A protein surface that mixes exposed hydrocarbon with acidic and basic side chains poses two problems at once. A binder must cover the nonpolar groups and also supply partners for the polar groups that it shields from water. The site considered here, a set of strands and adjoining loops on a bacterial PilZ domain-containing protein, was of this kind, and the binder was a nanobody.

Target sequence: MDRRRQPRVSALLPVRIWGIDANGLPFIQLATAMNISENGALLEGVRCPLRPGEVVDVQYNRMKAEFVVVWAGRAGTHHEGEIGLQSLPAQPCIWDAYLNRAYEFVGEG

Starting nanobody sequence: QVQLVESGGGLVQAGGSLRLSCAASGNIYDIYSVGWYRQTPGSQRELVATIRIRRGSYAGNTNYVDSVKGRFTISGDNAKNTVYLQMSSLKPEDTAVYYCNLGDIDSEGFETYQYWGQGTQVTVSS

Co-folded model of the target and the binder:
Amino acid sequence: MDRRRQPRVSALLPVRIWGIDANGLPFIQLATAMNISENGALLEGVRCPLRPGEVVDVQYNRMKAEFVVVWAGRAGTHHEGEIGLQSLPAQPCIWDAYLNRAYEFVGEG
Amino acid sequence: QVQLVESGGGLVQAGGSLRLSCAASGNIYDIYSVGWYRQTPGSQRELVATIRIRRGSYAGNTNYVDSVKGRFTISGDNAKNTVYLQMSSLKPEDTAVYYCNLGDIDSEGFETYQYWGQGTQVTVSS
């Protein structure tokens, strides 16, 4: 197992996402980022059909970046509306401010 | 504001080809998608093809409705701010008014602005 990735941090971040869905239709919607890392996230509340390989723009606060869908929850399961994302190369980390704040809480015992 | 002009429609025999053009003017930096739709009288507009745009450049992520796959190709020319629909092996059921559509991200909004052209008639005779 490759362990070079940053650990994931639990979160509930409002994000705006947009792109072209699996049916070729343009979409934009609000969603929630749940688990985040420097280059990845789990989103919930996604209401359009997306499949692995689709590219989605994600905006948190004033920052936006492009991600690829690596996993999508099946309709009718408790994972419905969830997607796993990985940032495309050379994209900024759009939740740096949140991650920095979360790391500050590590020292509180 | 963005304005759209479609062209390239006309009458063609079955099996023939046409190339539709959609020229955009105005600020297209925030346009994230371009699509071609078609409509016959009494029906809703249906999707034909879409292409993803990123920062005014065509990103190459294309989608097609199944009935046109292998026959139609959507493409873009960044220098001309123009999107094309190359239609080949045309069938009478492709007869429709074809519309160009752009999806725009409002910088402060929660909705996509949609820009539509006036449409261009394609008629395929048997």

Nothing was measured: every structure and effect described here came from a structure prediction model. Residues are numbered sequentially along each chain, without an antibody numbering scheme.

In the starting model, the nanobody's CDR1 and CDR3 loops lay against the target's Trp18 and its neighbors. In CDR2, Arg52 formed salt bridges with the target's Asp57 and Glu66. Each candidate carried one edit to the best design so far and was compared with that design.

The first candidate carried E111P in CDR3, where the glutamate had no steady contact with the target. It was predicted to bind far more weakly, and no reliable placement on the target emerged. Lost contacts could not explain this, but proline restricts the backbone and lacks an amide hydrogen, so it may have distorted the loop.

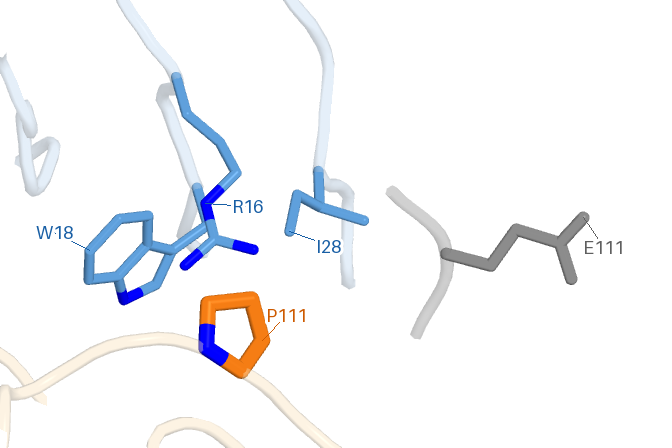
E111P near the target's Arg16, Trp18 and Ile28, with the old side chain in gray, the new one in orange and target residues in blue. Throughout, dashed lines are the polar contacts of just the one model drawn; the discussion ignores those that don't recur across predictions.

The edit I105E, also in CDR3, replaced an isoleucine that rested against the target's Trp18 and Ile28. Predicted binding fell sharply, and the model could not settle on a complex. A carboxylate is costly to remove from water, and these nonpolar neighbors probably offered little in return.

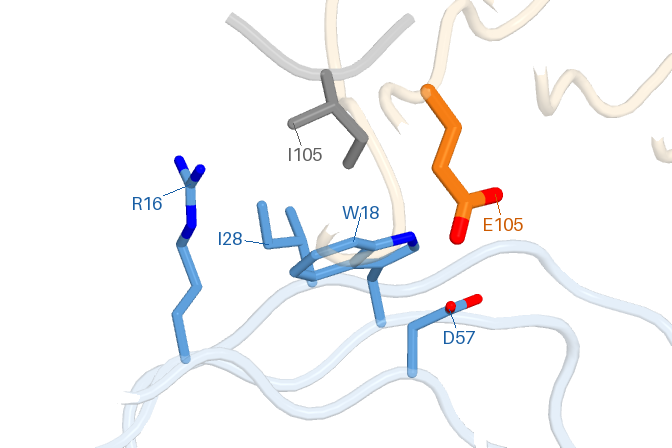
I105E with the target's Arg16, Trp18, Ile28 and Asp57.

In CDR1, Tyr32 lay against the target's Trp18, Gly19 and Pro26 and formed a hydrogen bond to the backbone of Phe27. The candidate with Y32A was predicted to bind much more weakly and had no dependable binding geometry. A methyl group presumably could not fill the space left by the ring.

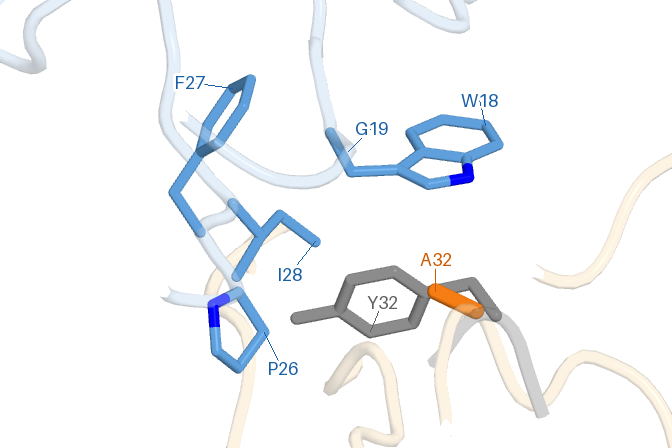
Y32A beside the target's Trp18, Gly19, Pro26 and Phe27.

Y32I exchanged the same ring, with the same contacts, for a branched aliphatic side chain. Again the prediction was for far weaker binding, with no well-defined complex. Together the two edits suggested that nonpolar character was insufficient here, and that tyrosine's flat shape, its hydroxyl or both mattered.

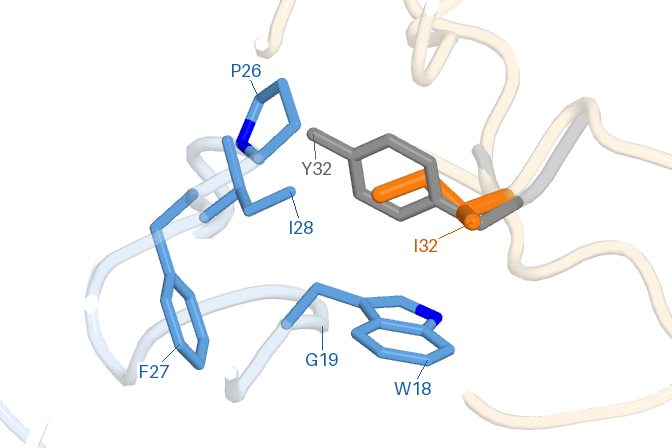
Y32I beside the target's Trp18, Pro26, Phe27 and Ile28.

G109V added a side chain in CDR3, where the glycine made a backbone hydrogen bond to the target's Arg16. This candidate was predicted to bind more tightly and became the best design so far. Val109 itself had no lasting contact with the target, and the nanobody's Ile105 lost touch with Ile28. Elsewhere, however, Arg52 met the target's Ile20, Arg55 formed a salt bridge with Asp57, and Ser107 made a backbone hydrogen bond to Gln59. The benefit therefore seemed indirect, perhaps because valine narrowed the loop's range of conformations and shifted how the nanobody sat.

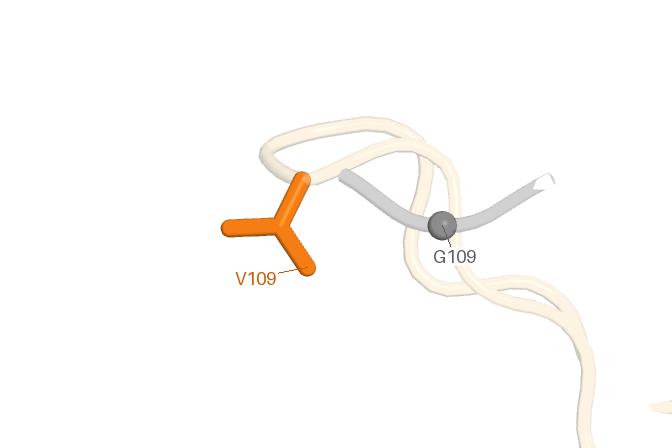
G109V, with no target residue near enough to be drawn.

With Val109 in place, S33I enlarged a CDR1 serine that touched the target's Ile20. The model predicted much weaker binding and could not position the nanobody with confidence. Pairing two isoleucines can be favorable, but only if there is room, and here there may have been none.

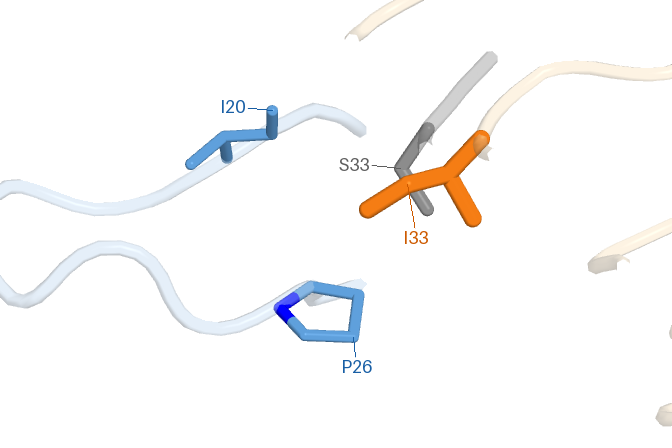
S33I with the target's Ile20 and Pro26.

S33T made a smaller change to that same contact with the target's Ile20, keeping the hydroxyl and adding a methyl group. It too was predicted to bind far more weakly, without a reliable placement. Threonine and isoleucine both branch at the beta carbon, so crowding close to the backbone could account for both results.

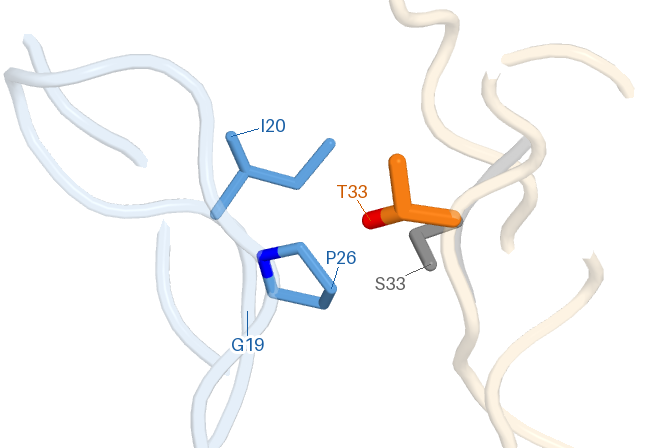
S33T with the target's Gly19, Ile20 and Pro26.

In CDR2, R54S removed an arginine that formed a salt bridge with the target's Glu66. Tighter binding was predicted, and the edit was carried forward alongside G109V. Ser54 made a hydrogen bond to the same glutamate, while the nanobody's Ile105 regained its contact with Ile28. A short hydroxyl side chain may have satisfied the carboxylate without the cost of ordering a long, flexible one in a loop already rich in arginine.

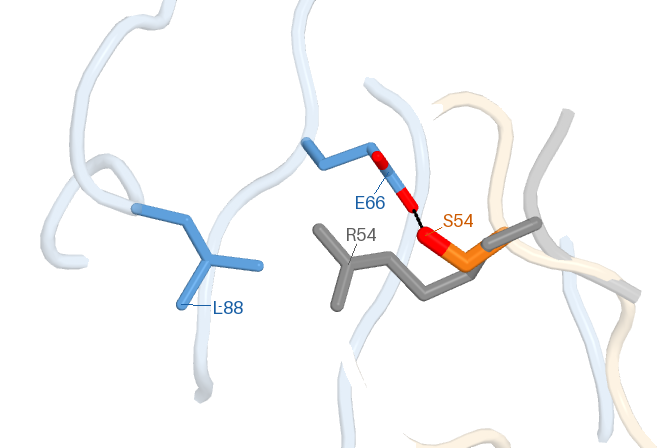
R54S with the target's Glu66 and Leu88.

The next candidate carried I31T in CDR1, at an isoleucine with no persistent target contact. Its predicted binding was far weaker, and the geometry of the complex was uncertain. The contacts offered no explanation, although the isoleucine might have supported the loop that held Tyr32 and Ser33.

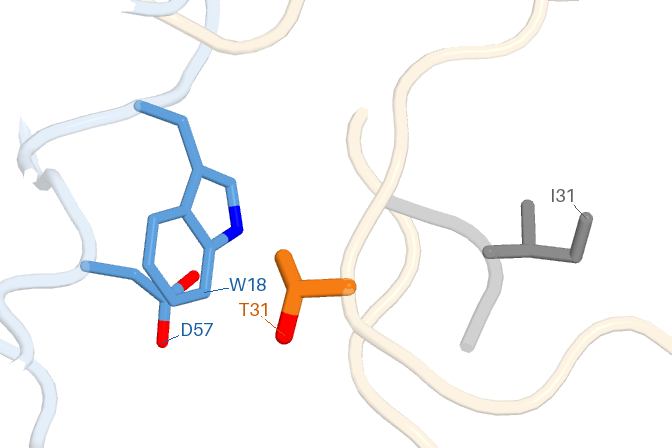
I31T with the target's Trp18 and Asp57.

S33I was then tried on the design containing Ser54, again replacing the serine that touched the target's Ile20. As before, the candidate was predicted to bind much more weakly and lacked a credible placement. The change in CDR2 had apparently made no room at this position.

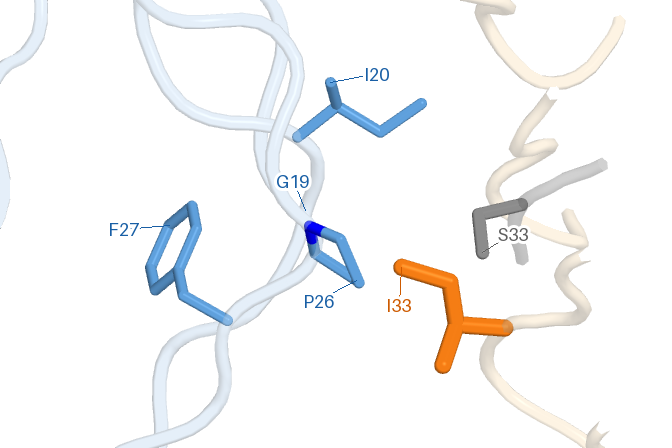
S33I with the target's Gly19, Ile20, Pro26 and Phe27.

Thr50 in CDR2 formed a hydrogen bond to the backbone of the target's Gly24, and T50I replaced its hydroxyl with an ethyl group. A large loss of predicted affinity followed, with no confidently modelled complex. Isoleucine could not make that side-chain bond, and its extra bulk may also have crowded the target's loop.

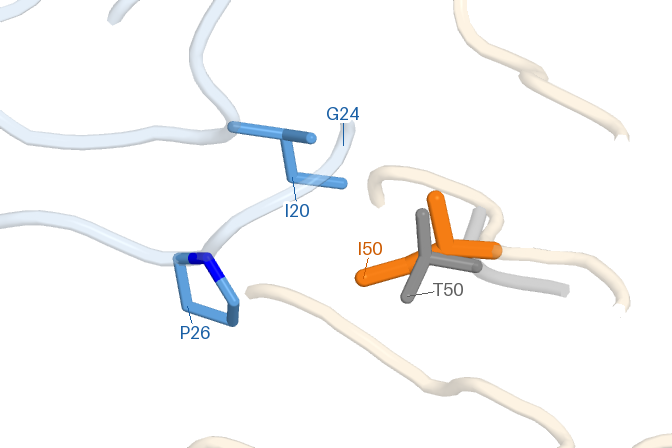
T50I with the target's Ile20, Gly24 and Pro26.

G56S altered a CDR2 glycine that only grazed the target's Glu66. The candidate was predicted to bind more tightly, so it became the best design so far. Ser56 made hydrogen bonds to Glu66 through both its backbone and its side chain, and the nanobody's Asn61 gained one to the backbone of the target's Val55. A carboxylate can accept several hydrogen bonds, and the added hydroxyl probably made use of that capacity.

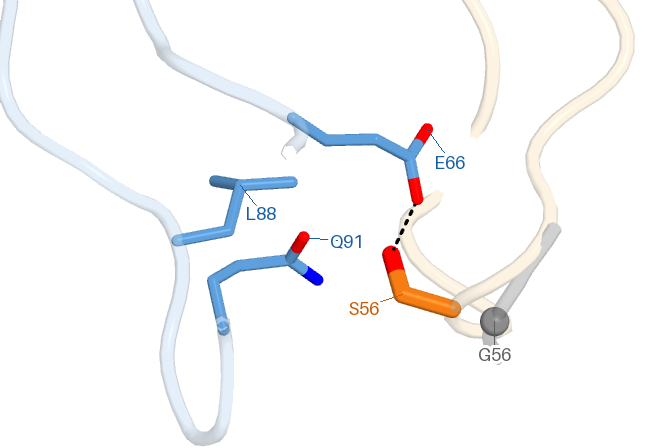
G56S with the target's Glu66, Leu88 and Gln91.

I31T was repeated in this new background, where the isoleucine still had no steady partner on the target. Once more the model gave no trustworthy complex and predicted far weaker binding. The repetition was consistent with a structural role within the nanobody, though it did not establish one.

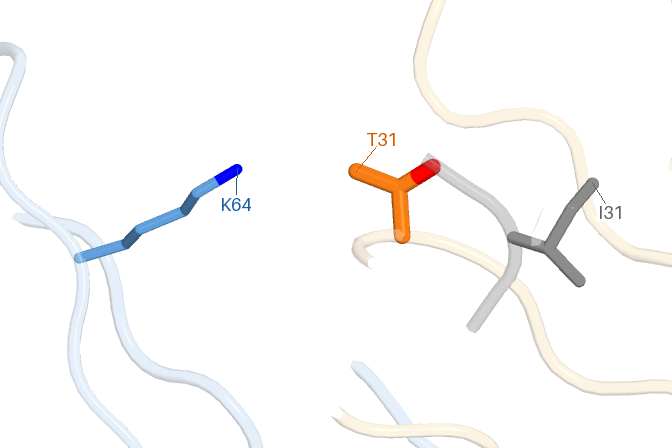
I31T with the target's Lys64.

By this stage, Phe110 in CDR3 lay against the target's Arg16, Trp18, Ile28 and Leu30. With F110R, the nanobody was predicted to bind more weakly. Arg110 found no stable contact, and the nanobody's Asn61 also lost its packing against the target's Glu54. The charged side chain probably preferred water to a largely nonpolar patch bordered by another arginine.

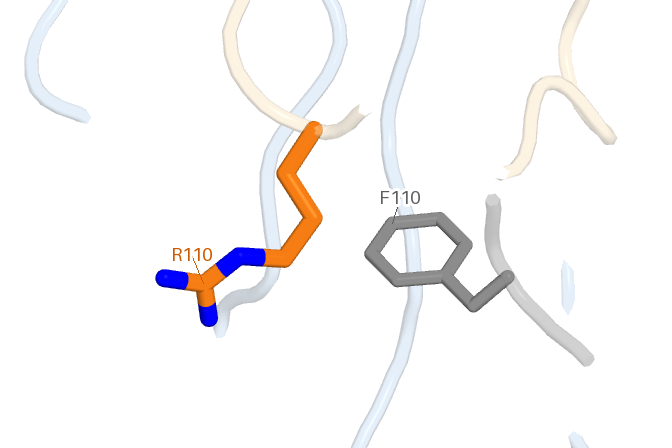
F110R, with no target residue within drawing range.

S54G removed the serine side chain that hydrogen-bonded to the target's Glu66. Predicted binding weakened greatly, and the nanobody could not be placed reliably. This suggested that the earlier gain from serine involved more than shedding arginine's bulk, since its hydroxyl or its greater backbone restraint also appeared to count.

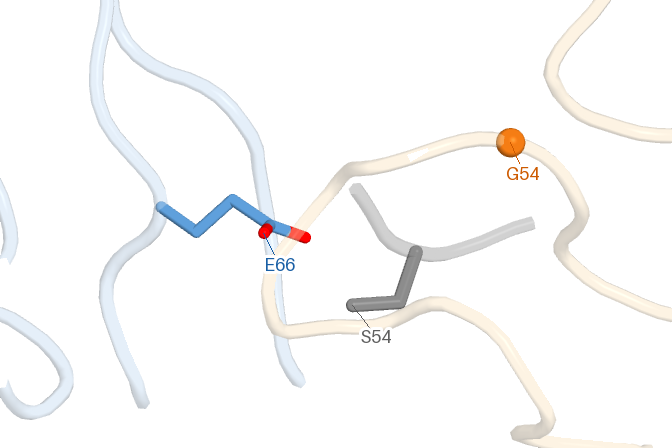
S54G with the target's Glu66.

S54D put a carboxylate in place of that same partner of the target's Glu66. This candidate was likewise predicted to bind far more weakly, with its placement unresolved. Aspartate would likely repel the glutamate, and like glycine, it lacked the side-chain donor that both serine and arginine supplied.

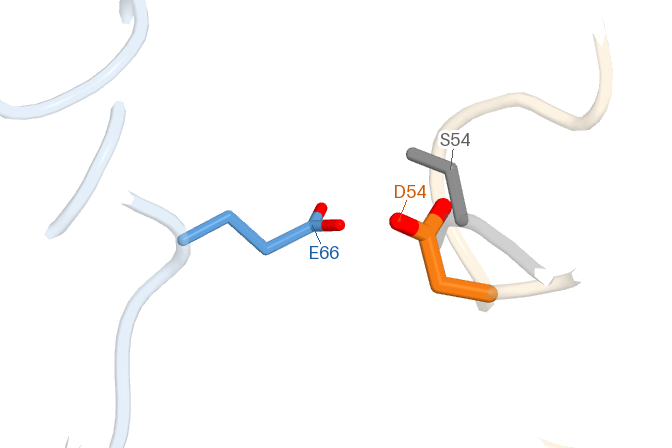
S54D with the target's Glu66.

S56Y replaced the serine whose backbone and side chain both bonded to the target's Glu66. The prediction was for weaker binding. Tyr56 kept the backbone bond and lay against Glu66 and Gln91, while the nanobody's Tyr58 reached the target's Pro89, but the side-chain hydrogen bond was gone. The added packing apparently did not repay the loss of a well-placed hydroxyl.

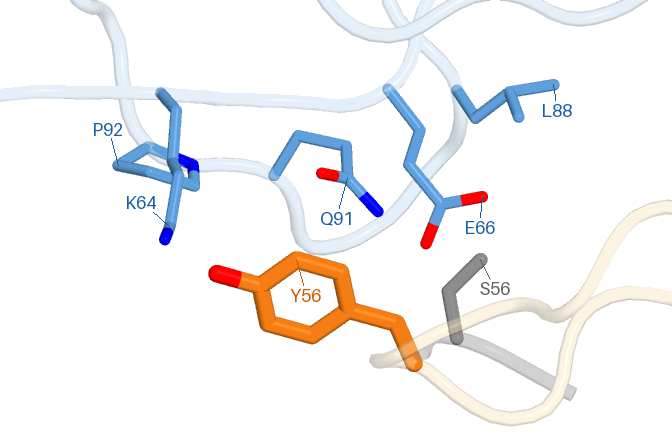
S56Y with the target's Lys64, Glu66, Leu88, Gln91 and Pro92.

I105E was also revisited, with the isoleucine resting on the target's Trp18 and Ile28 as it had at the start. Much weaker binding was again predicted, and no convincing complex formed. The accumulated edits seemed to have made this patch no more tolerant of a negative charge.

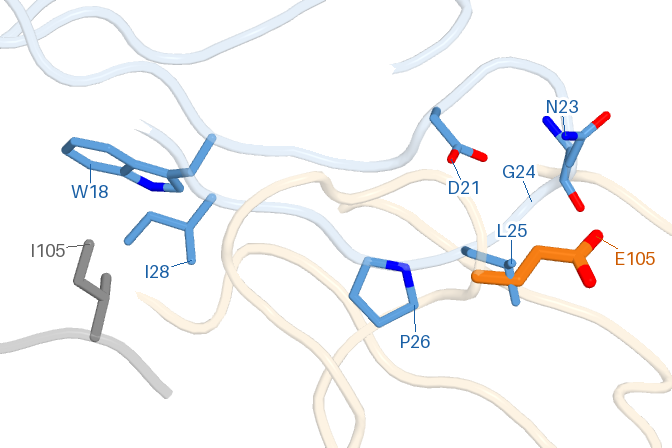
I105E with target residues including Trp18, Leu25, Pro26 and Ile28.

The best design overall combined G109V, R54S and G56S. It was predicted to bind far more tightly than the starting nanobody, although its modelled interface was only moderately certain.

Final nanobody sequence: QVQLVESGGGLVQAGGSLRLSCAASGNIYDIYSVGWYRQTPGSQRELVATIRISRSSYAGNTNYVDSVKGRFTISGDNAKNTVYLQMSSLKPEDTAVYYCNLGDIDSEVFETYQYWGQGTQVTVSS

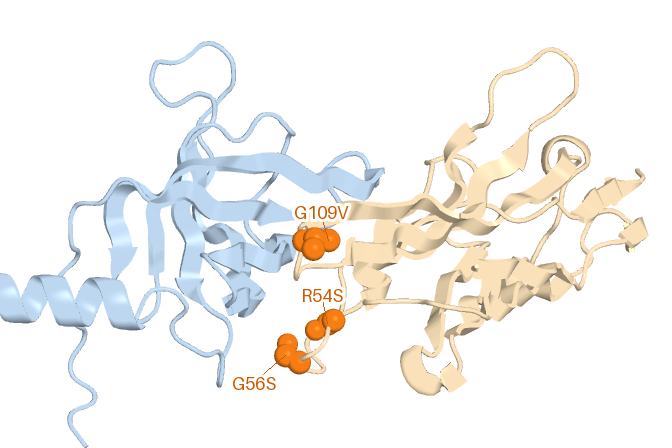
The whole final complex, with the target in pale blue, the nanobody in pale orange and the side chains that differ from the start as orange spheres.

The predictions favored a binder that treated the two parts of this site differently. Around the target's Trp18, Pro26, Ile28 and Leu30, they favored aromatic or aliphatic cover from the nanobody's Tyr32, Ile105 and Phe110. Beside the target's Ile20 and Gly24, they favored the compact hydroxyl side chains of Ser33 and Thr50. At the target's Glu66, they favored short hydrogen-bond donors at nanobody positions 54 and 56, while Arg52 and Arg55, which were never varied, supplied salt bridges to the acidic patch formed by Asp57 and Glu66.

The predictions disfavored charge on the nonpolar patch, loss of the ring at position 32, branching at 33, isoleucine at 50, glycine or aspartate at 54, and a bulky ring at 56. Residues without steady target contacts also mattered, possibly by shaping the loops: the models preferred valine to glycine at 109, isoleucine to threonine at 31, and glutamate to proline at 111.